A nanobody against cytochrome c

The target is cytochrome c from Pseudomonadota: MALGALAAQALSSQAHADPAAGRKLVEEVCQQCHGLDGLALEADAPNLAGQNRSYLARQLWAFRAGERQDPKMSPSAVGLSDQDIIDVAEWYSSIDIAVKSPQ

The starting nanobody, numbered sequentially along its chain, is: QVQLVETGGGLVQPGGSLRLSCTASGFTSNYKLKTWYRQAPGKQRELVAVIIGSRGNTNYTDSVRGRFTISRDNTKNMVYLQMNSLKPEDTAVYYCNVGHADSWGQGTQVTVSS

The two are predicted to dock like this:
């Protein structure tokens, strides 16, 4: 039995998001516009609660790379590491939402 | 109301150095994004440097990377830009920002000329 297989699984698990780091970054950088709960506080900011994790990460990468530009999001994104982006995307994407039709 | 005051600009020869300072007052949130922008005559304001989060991650526009260093003192609500190896292309009015994209100070003029 090779111990290497267990180590590979542990390394894969350790590449996962850090919820405490994600929350801290959200509190420091994101919540003023998007809310800690992902319910936007600014009229020109989208709600983020429950959005797909890969979509959130791709948009942050796009802002950081200059492929998507916005006067507020671009400076917020350019300082984020890959791990920061993973942690923030996990925070907002893991918020449970319930939908109520407007009828 | 946020008030931003930039200082430290001046006239310097190519290859010289300047250290810019920014004081922000009226800022009360736990917001941890600090930036420097610059605007040359006839051009749009462009991002120069950012420092973000409690860890203080930094990034720079390519034209200043390796020459400029952003730093901050959160206890004094100050942000700094150390500018080394200055070039004529760095001539601009420099502005700081503390997370309010619509709030700007008067800036500080940096002129690099032989």
């Amino acid at each position: 039995m090779a111990l290497g297989a267990l180590a590979a699984q542990a390394l894969s698990s350790q590449a996962h998001a850090d919820p405490a780091a994600g929350r801290k970054l959200v509190e420091e950088v994101c919540q003023q516009c998007h809310g800690l709960d992902g319910l936007a506080l600014e009229a020109d900011a989208p709600n983020l609660a429950g959005q797909n994790r890969s979509y959130l990460a791709r948009q942050l990468w796009a802002f950081r790379a200059g492929e998507r530009q916005d006067p507020k999001m671009s400076p917020s994104a350019v300082g984020l590491s890959d791990q920061d982006i993973i942690d923030v995307a996990e925070w907002y994407s893991s918020i449970d939402i319930a939908v109520k039709s407007p009828q | 109301q946020v008030q931003l005051v930039e200082t430290g600009g001046g006239l310097v020869q190519p290859g010289g150095s300047l250290r810019l300072s920014c004081t922000a007052s009226g800022f009360t949130s736990n917001y941890k994004l600090k930036t420097w922008y610059r605007q040359a005559p006839g051009k749009q304001r462009e991002l120069v440097a950012v420092i973000i989060g409690s860890r203080g991650n930094t990034n720079y526009t390519d034209s200043v990377r390796g020459r400029f260093t952003i730093s901050r003192d959160n206890t004094k609500n100050m942000v700094y830009l150390q500018m080394n190896s200055l070039k004529p292309e760095d001539t601009a009015v420099y502005y700081c920002n503390v997370g309010h994209a619509d709030s700007w100070g008067q800036g500080t003029q940096v002129t690099v000329s032989s």

The structures and binding effects described here may be plausible, but all are computed and none is measured.

Our first variant combines Y31S and L33Y in CDR1 with S54N in CDR2, and predicted binding is greatly reduced. In the starting nanobody, Y31 lies against target V29 and Q32, L33 rests on target P75 and S76, and S54 hydrogen-bonds to target E28. The variant has no reliable pose, so we cannot tell which disturbance matters most. The starting design remains the incumbent, our best so far.

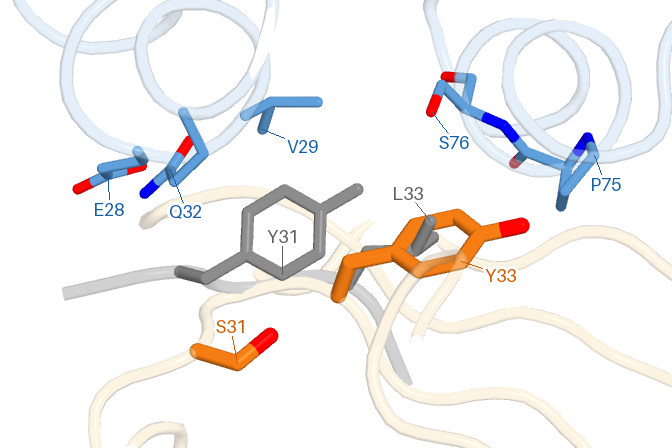
L33Y and Y31S overlaid on the earlier pose near target E28, V29, Q32, P75 and S76, with old side chains gray, new ones orange and target residues blue. Each close-up shows one of several predicted models, with close polar atoms joined by dashes; the text counts only contacts that most of the models share.

Next we pair Y31R in CDR1 with H100L in CDR3. The predicted effect is positive. The arginine only brushes target E28 and Q32, but it brings positive charge to an acidic stretch. Leucine, replacing a histidine with no lasting contact, settles against target K72 and P75, while binder L33 lets go of that proline. Either substitution could be responsible, and both are carried forward.

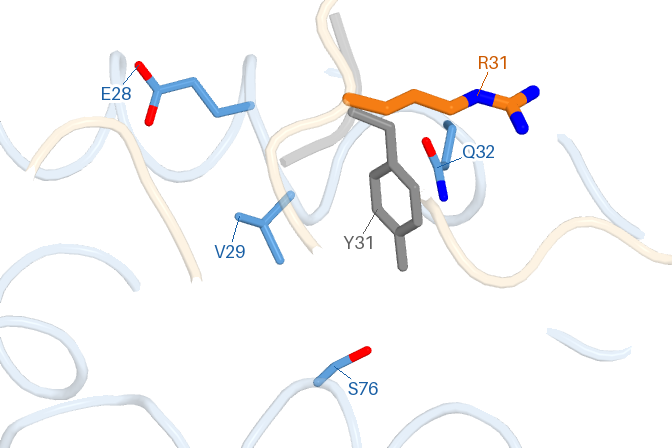
Y31R beside target E28, V29, Q32 and S76.

With N59Y in CDR2, predicted binding is improved. The asparagine both touches target V78 and hydrogen-bonds to its backbone; tyrosine keeps only the packing, for which its ring is well suited. Elsewhere in the binder, K32 gains a hydrogen bond to the backbone of target E27, and the L100 backbone gains one to target K72, while V50 and I52 lose contact with target V78 and V29, respectively. The benefit may come partly from this resettling. Y59 joins the incumbent.

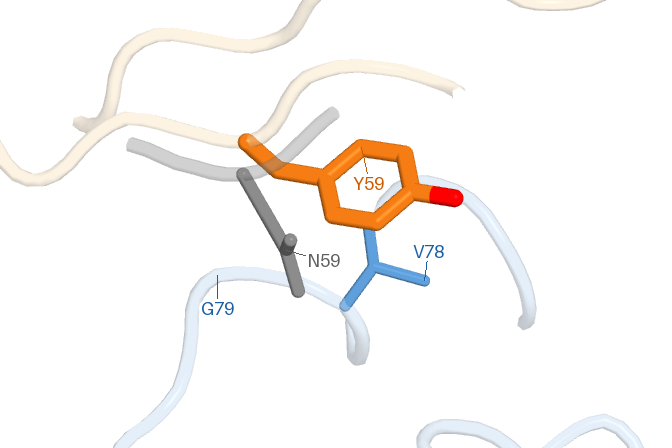
N59Y with target V78 and G79.

The CDR2 pair S54K and Y59Q is predicted to be severely damaging. It removes both the serine that bonds to target E28 and the ring that covers target V78, and no dependable pose emerges. A lysine near a glutamate sounds attractive, but it is evidently not enough here. We keep the incumbent.

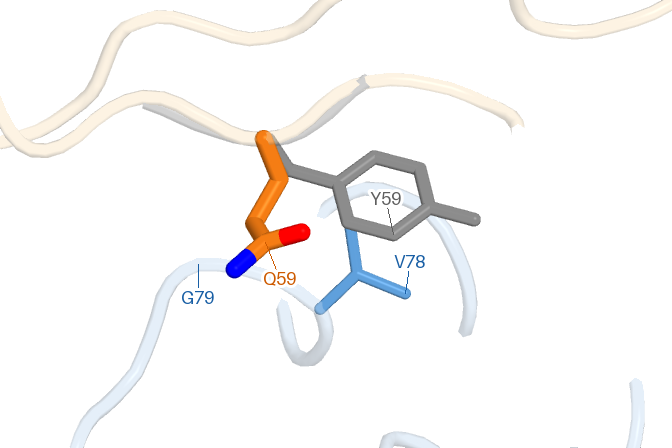
Y59Q overlaid on the earlier pose, with target V78 and G79.

Now take S54W alone, for which predicted binding is sharply reduced. Serine holds target E28 through both its backbone and its hydroxyl, whereas tryptophan merely leans on it. The recently gained hydrogen bonds from binder K32 and L100 go too. This suggests that the site needs a small side chain able to bond at close range, and the serine stays.

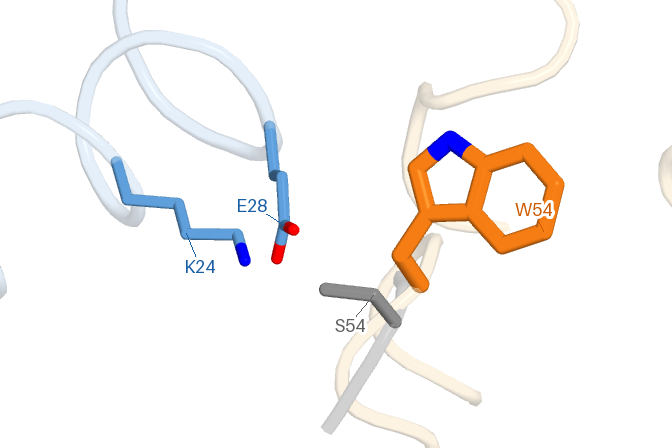
S54W near target K24 and E28.

Then come S29F in CDR1, G53E in CDR2 and A101S in CDR3. Together they are predicted to be advantageous. Binder positions 29 and 101 have no stable target contact before or after. At 53, a glancing glycine becomes a glutamate whose backbone hydrogen-bonds to target E28, despite the neighboring negative charges.

Around it, binder I52 regains target V29, and binder R55 packs against target D84 and forms a salt bridge with D87. Binder R31 loses its contact with target E28, and binder K32 and G99 lose hydrogen bonds to target E27 and Q32. A better-seated CDR2 could explain the gain, though no single substitution can claim it. All three enter the incumbent.

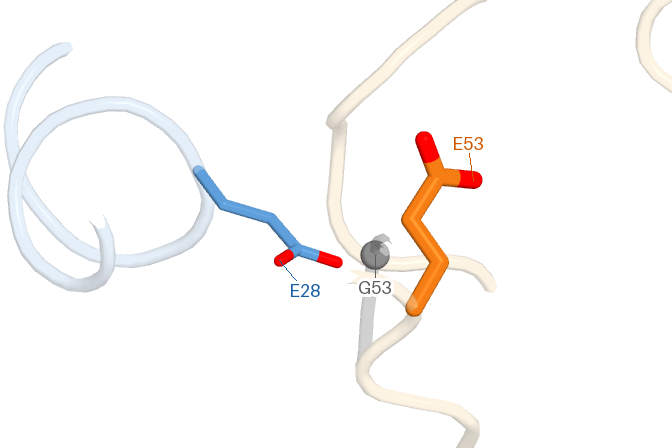
G53E next to target E28.

R55K, in CDR2, leaves predicted binding essentially unchanged. The arginine packs against target L25 and D84 and forms salt bridges with both D84 and D87. Lysine keeps the L25 contact and the D84 bridge, while binder I52 slips off target L80. One bridge from a long, positive side chain seems sufficient. With no gain, the incumbent retains arginine.

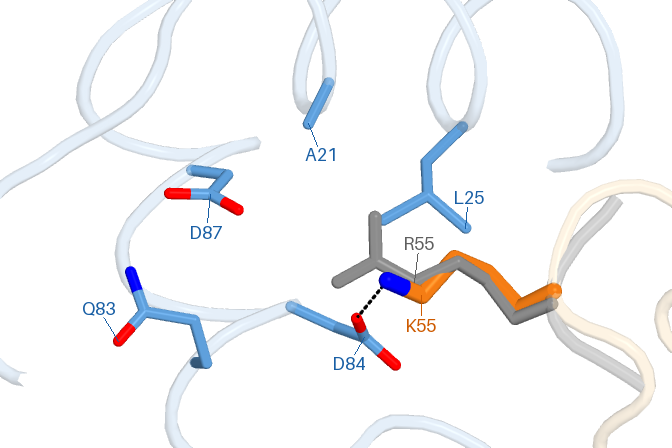
R55K among target A21, L25, Q83, D84 and D87.

For R31S and L33F in CDR1 with D102Y in CDR3, the predicted effect is strongly negative. In the present incumbent, R31 forms a salt bridge with target E27, L33 bonds backbone to backbone with target E28, and D102 pairs with target K72, although it also sits near the like-charged target E42. Removing two charge pairs at once may be costly, but the variant gives no trustworthy pose in which to check. We set it aside.

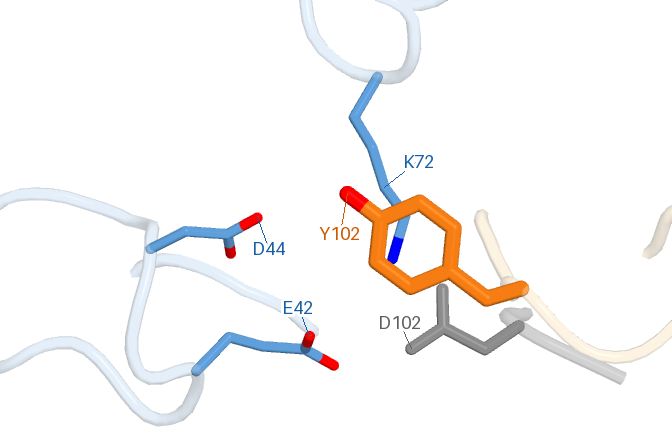
D102Y overlaid on the earlier pose, with target E42, D44 and K72.

The next variant has R31K and K32R in CDR1 and I52L in CDR2. Predicted binding is reduced. K31 loses the bridge to target E27 and only grazes E28. R32, replacing a lysine that hardly engages, bonds to the target's E27 backbone and rests on Q32. Leucine at 52 turns from target V29, G79 and L80 toward L25 and E28, and binder L100 picks up target S76. Even chemically similar side chains reach different partners here, and the incumbent stands.

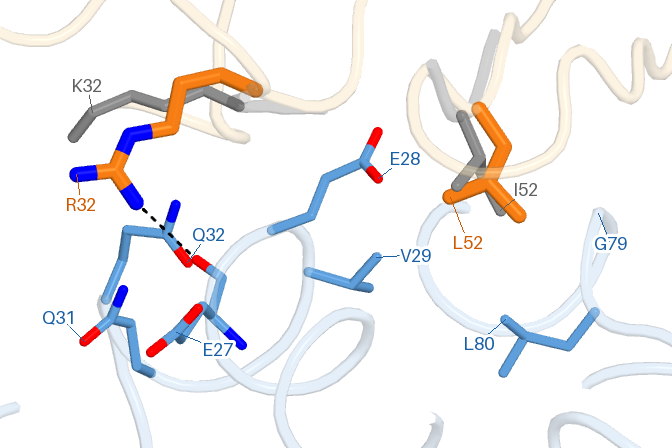
I52L and K32R with target E27, E28, V29, Q31, Q32, G79 and L80.

V50F, I52K and Y59F, all in CDR2, are predicted to be highly damaging. They enlarge a valine that just reaches target P75 and V78, put a charge where isoleucine meets target V29, G79 and L80, and remove the hydroxyl from the ring on target V78. The charge is a reasonable suspect, but the pose is too uncertain to assign blame. None is kept.

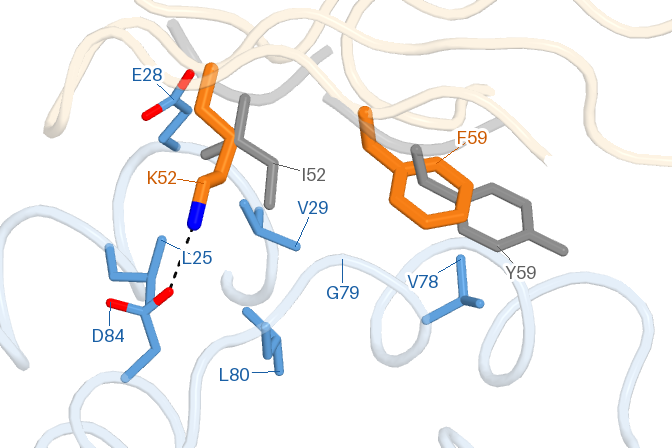
I52K and Y59F with target L25, E28, V29, V78, G79, L80 and D84.

When R31Y and L33D in CDR1 accompany Y59G in CDR2, predicted binding is much reduced. Binder positions 31 and 33 lose their hold on target E27 and E28, and glycine scarcely reaches target V78. The nanobody shifts: I52 leaves its patch, while framework residues T35 and Y37 meet target P75 and P71, respectively. These new contacts apparently cannot replace the old ones, so the incumbent stays.

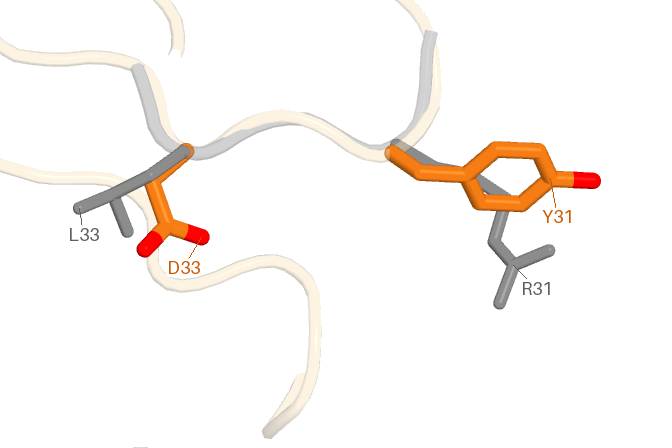
L33D and R31Y, with the earlier binder overlaid on the new pose and no target residue near enough to draw.

Here is I52K by itself, and the predicted effect is large and negative. Lysine keeps target V29 but gives up G79 and L80. Binder S54 gains target L25, yet binder R55 loses its packing on target L25 and D84, and binder N57 loses its bond to the target's G79 backbone. A charged, flexible chain probably fits this nonpolar patch poorly and unsettles the loop around it. We retain isoleucine.

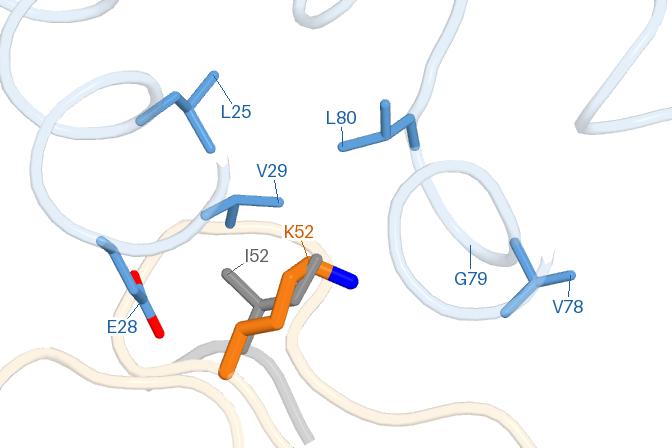
I52K among target L25, E28, V29, V78, G79 and L80.

Combining L33F in CDR1 with S54K and R55P in CDR2 is predicted to be very damaging. F33 trades the backbone bond with target E28 for packing on P75 and S76. Binder positions 54 and 55 disengage, giving up the bonds to target E28, D84 and D87. Again the pose shifts, with binder I52 displaced and binder T35 and Y37 against target P75 and P71. Losing CDR2's polar anchors is a likely cause, and the variant is dropped.

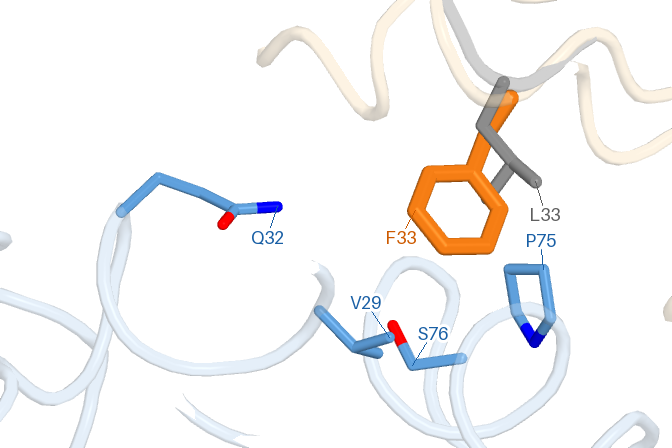
L33F near target V29, Q32, P75 and S76, with the earlier binder overlaid on the new pose.

With V50I, E53Y and N57Q in CDR2, predicted binding is heavily reduced. I50 makes fuller contact with target P75, and Y53 keeps the backbone bond to target E28 without the charge repulsion. The longer Q57 still bonds to target D84 but misses the G79 backbone. Binder I52 and R55 lose packing on target L80 and D84, while binder L100 gains target S76. These modest changes do not readily explain so large a drop. The incumbent holds.

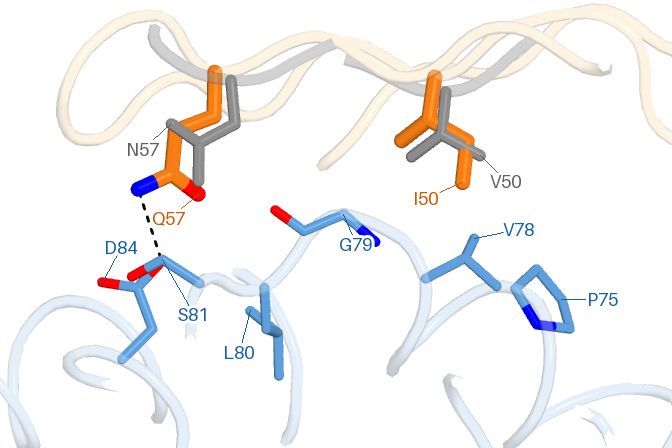
N57Q and V50I with target P75, V78, G79, L80, S81 and D84.

For the single CDR1 substitution R31W, the predicted effect is strongly negative. Tryptophan packs against target Q32 but cannot make arginine's salt bridge to target E27. Binder D102 no longer sits close to target E42, yet that relief does not compensate. We can infer that, in this incumbent, reaching the acid matters more than offering a broad ring. R31 remains.

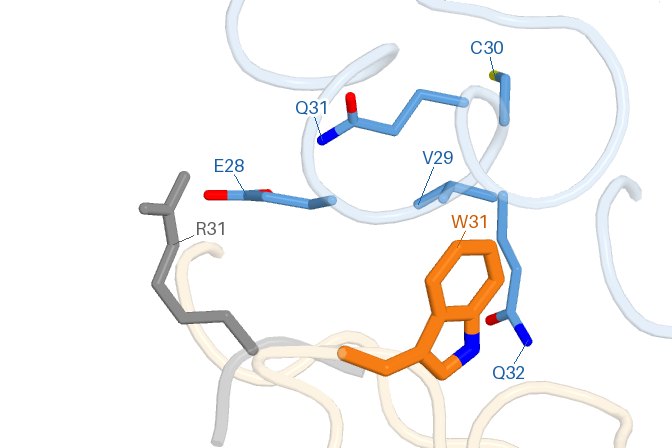
R31W near target E28, V29, C30, Q31 and Q32, with the earlier binder overlaid on the new pose.

Now we put I52L and E53G together in CDR2, and predicted binding is greatly reduced. Leucine only skims target V29, G79 and L80, and glycine loses the backbone bond to target E28. Binder R55 gives up its packing on target D84 and its bridge to D87, and binder N57 releases target G79. Different branching at 52 and added flexibility at 53 may both loosen the loop. Neither is adopted.

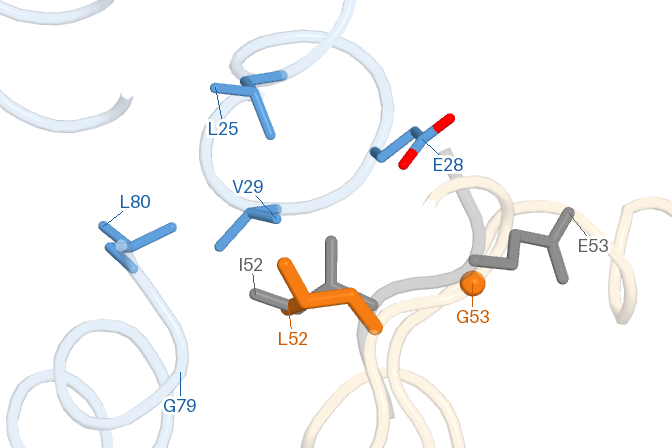
I52L and E53G with target L25, E28, V29, G79 and L80.

R31N, Y59L and D102W, one in each CDR, are predicted to be severely damaging. N31 touches target E28 instead of pairing with E27, and L59 still covers target V78, adding G79. W102 lies against target K72 without a salt bridge, and the binder's L100 backbone loses its bond to that lysine. Packing seems a poor exchange for these polar interactions, and we keep the incumbent.

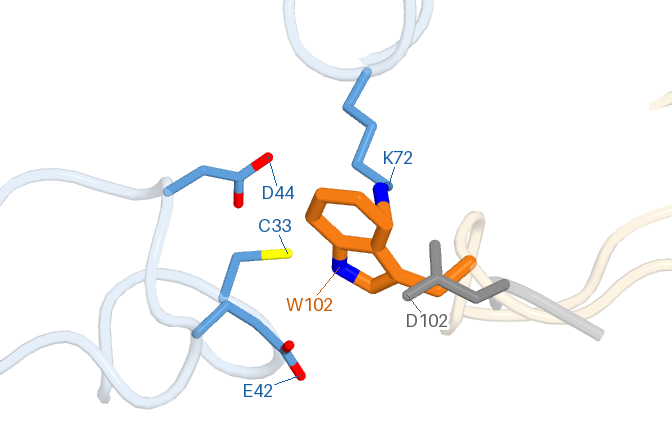
D102W with target C33, E42, D44 and K72.

Another variant joins K32R in CDR1 to V50L and E53Y in CDR2. The predicted effect is negative. R32 and L50 make fuller contact with target Q32 and P75, respectively, and Y53 preserves the backbone bond to target E28. Binder L100 gains target S76, while binder I52 loses target L80. The contacts offer no clear reason for the decline, and the incumbent stays.

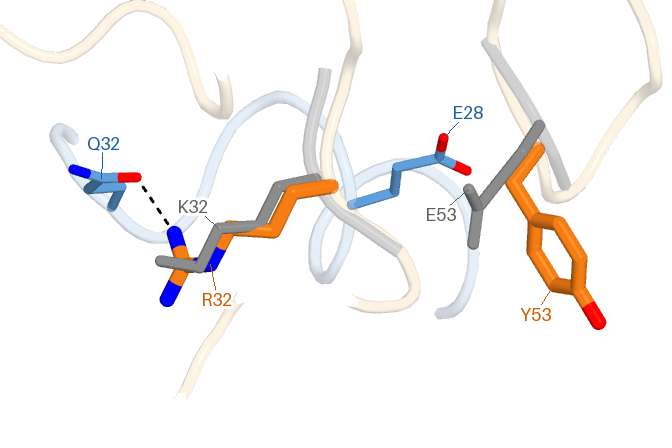
K32R and E53Y with target E28 and Q32.

The best design overall therefore carries S29F, Y31R, G53E, N59Y, H100L and A101S. It has a confidently modelled interface, and its predicted binding is greatly improved over the start.

Its sequence is: QVQLVETGGGLVQPGGSLRLSCTASGFTFNRKLKTWYRQAPGKQRELVAVIIESRGNTYYTDSVRGRFTISRDNTKNMVYLQMNSLKPEDTAVYYCNVGLSDSWGQGTQVTVSS

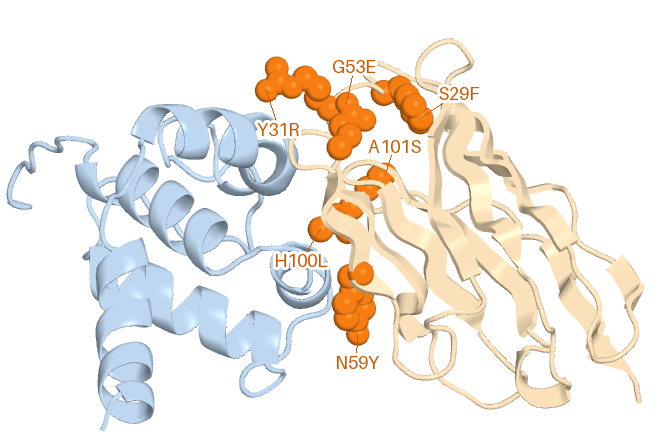
The whole final complex, with the target pale blue, the binder pale orange and side chains that differ from the start as orange spheres.

So what does this target want? At its helical E27 and E28, the predictions favor an arginine at binder position 31 to pair with E27, and a small serine at 54 to hydrogen-bond with E28, supported by the backbones of binder residues 33 and 53. They favor isoleucine at 52 against target V29, G79 and L80, and tyrosine at 59 over target V78. Near target D84, position 55 can be arginine or lysine, with asparagine at 57 linking D84 to the G79 backbone.

Around target K72 and P75, the favored design offers leucine at 100, aspartate at 102 and framework L47, though none of these is tested alone. Its glutamate at 53 also fares better than the alternatives despite the nearby target E28, but only combinations support that choice.

The clearest things to avoid, according to the predictions, are a charge at binder position 52 and a bulky ring in place of S54 or R31. More tentatively, they caution against enlarging V50 or trading salt bridges and hydrogen bonds for extra packing.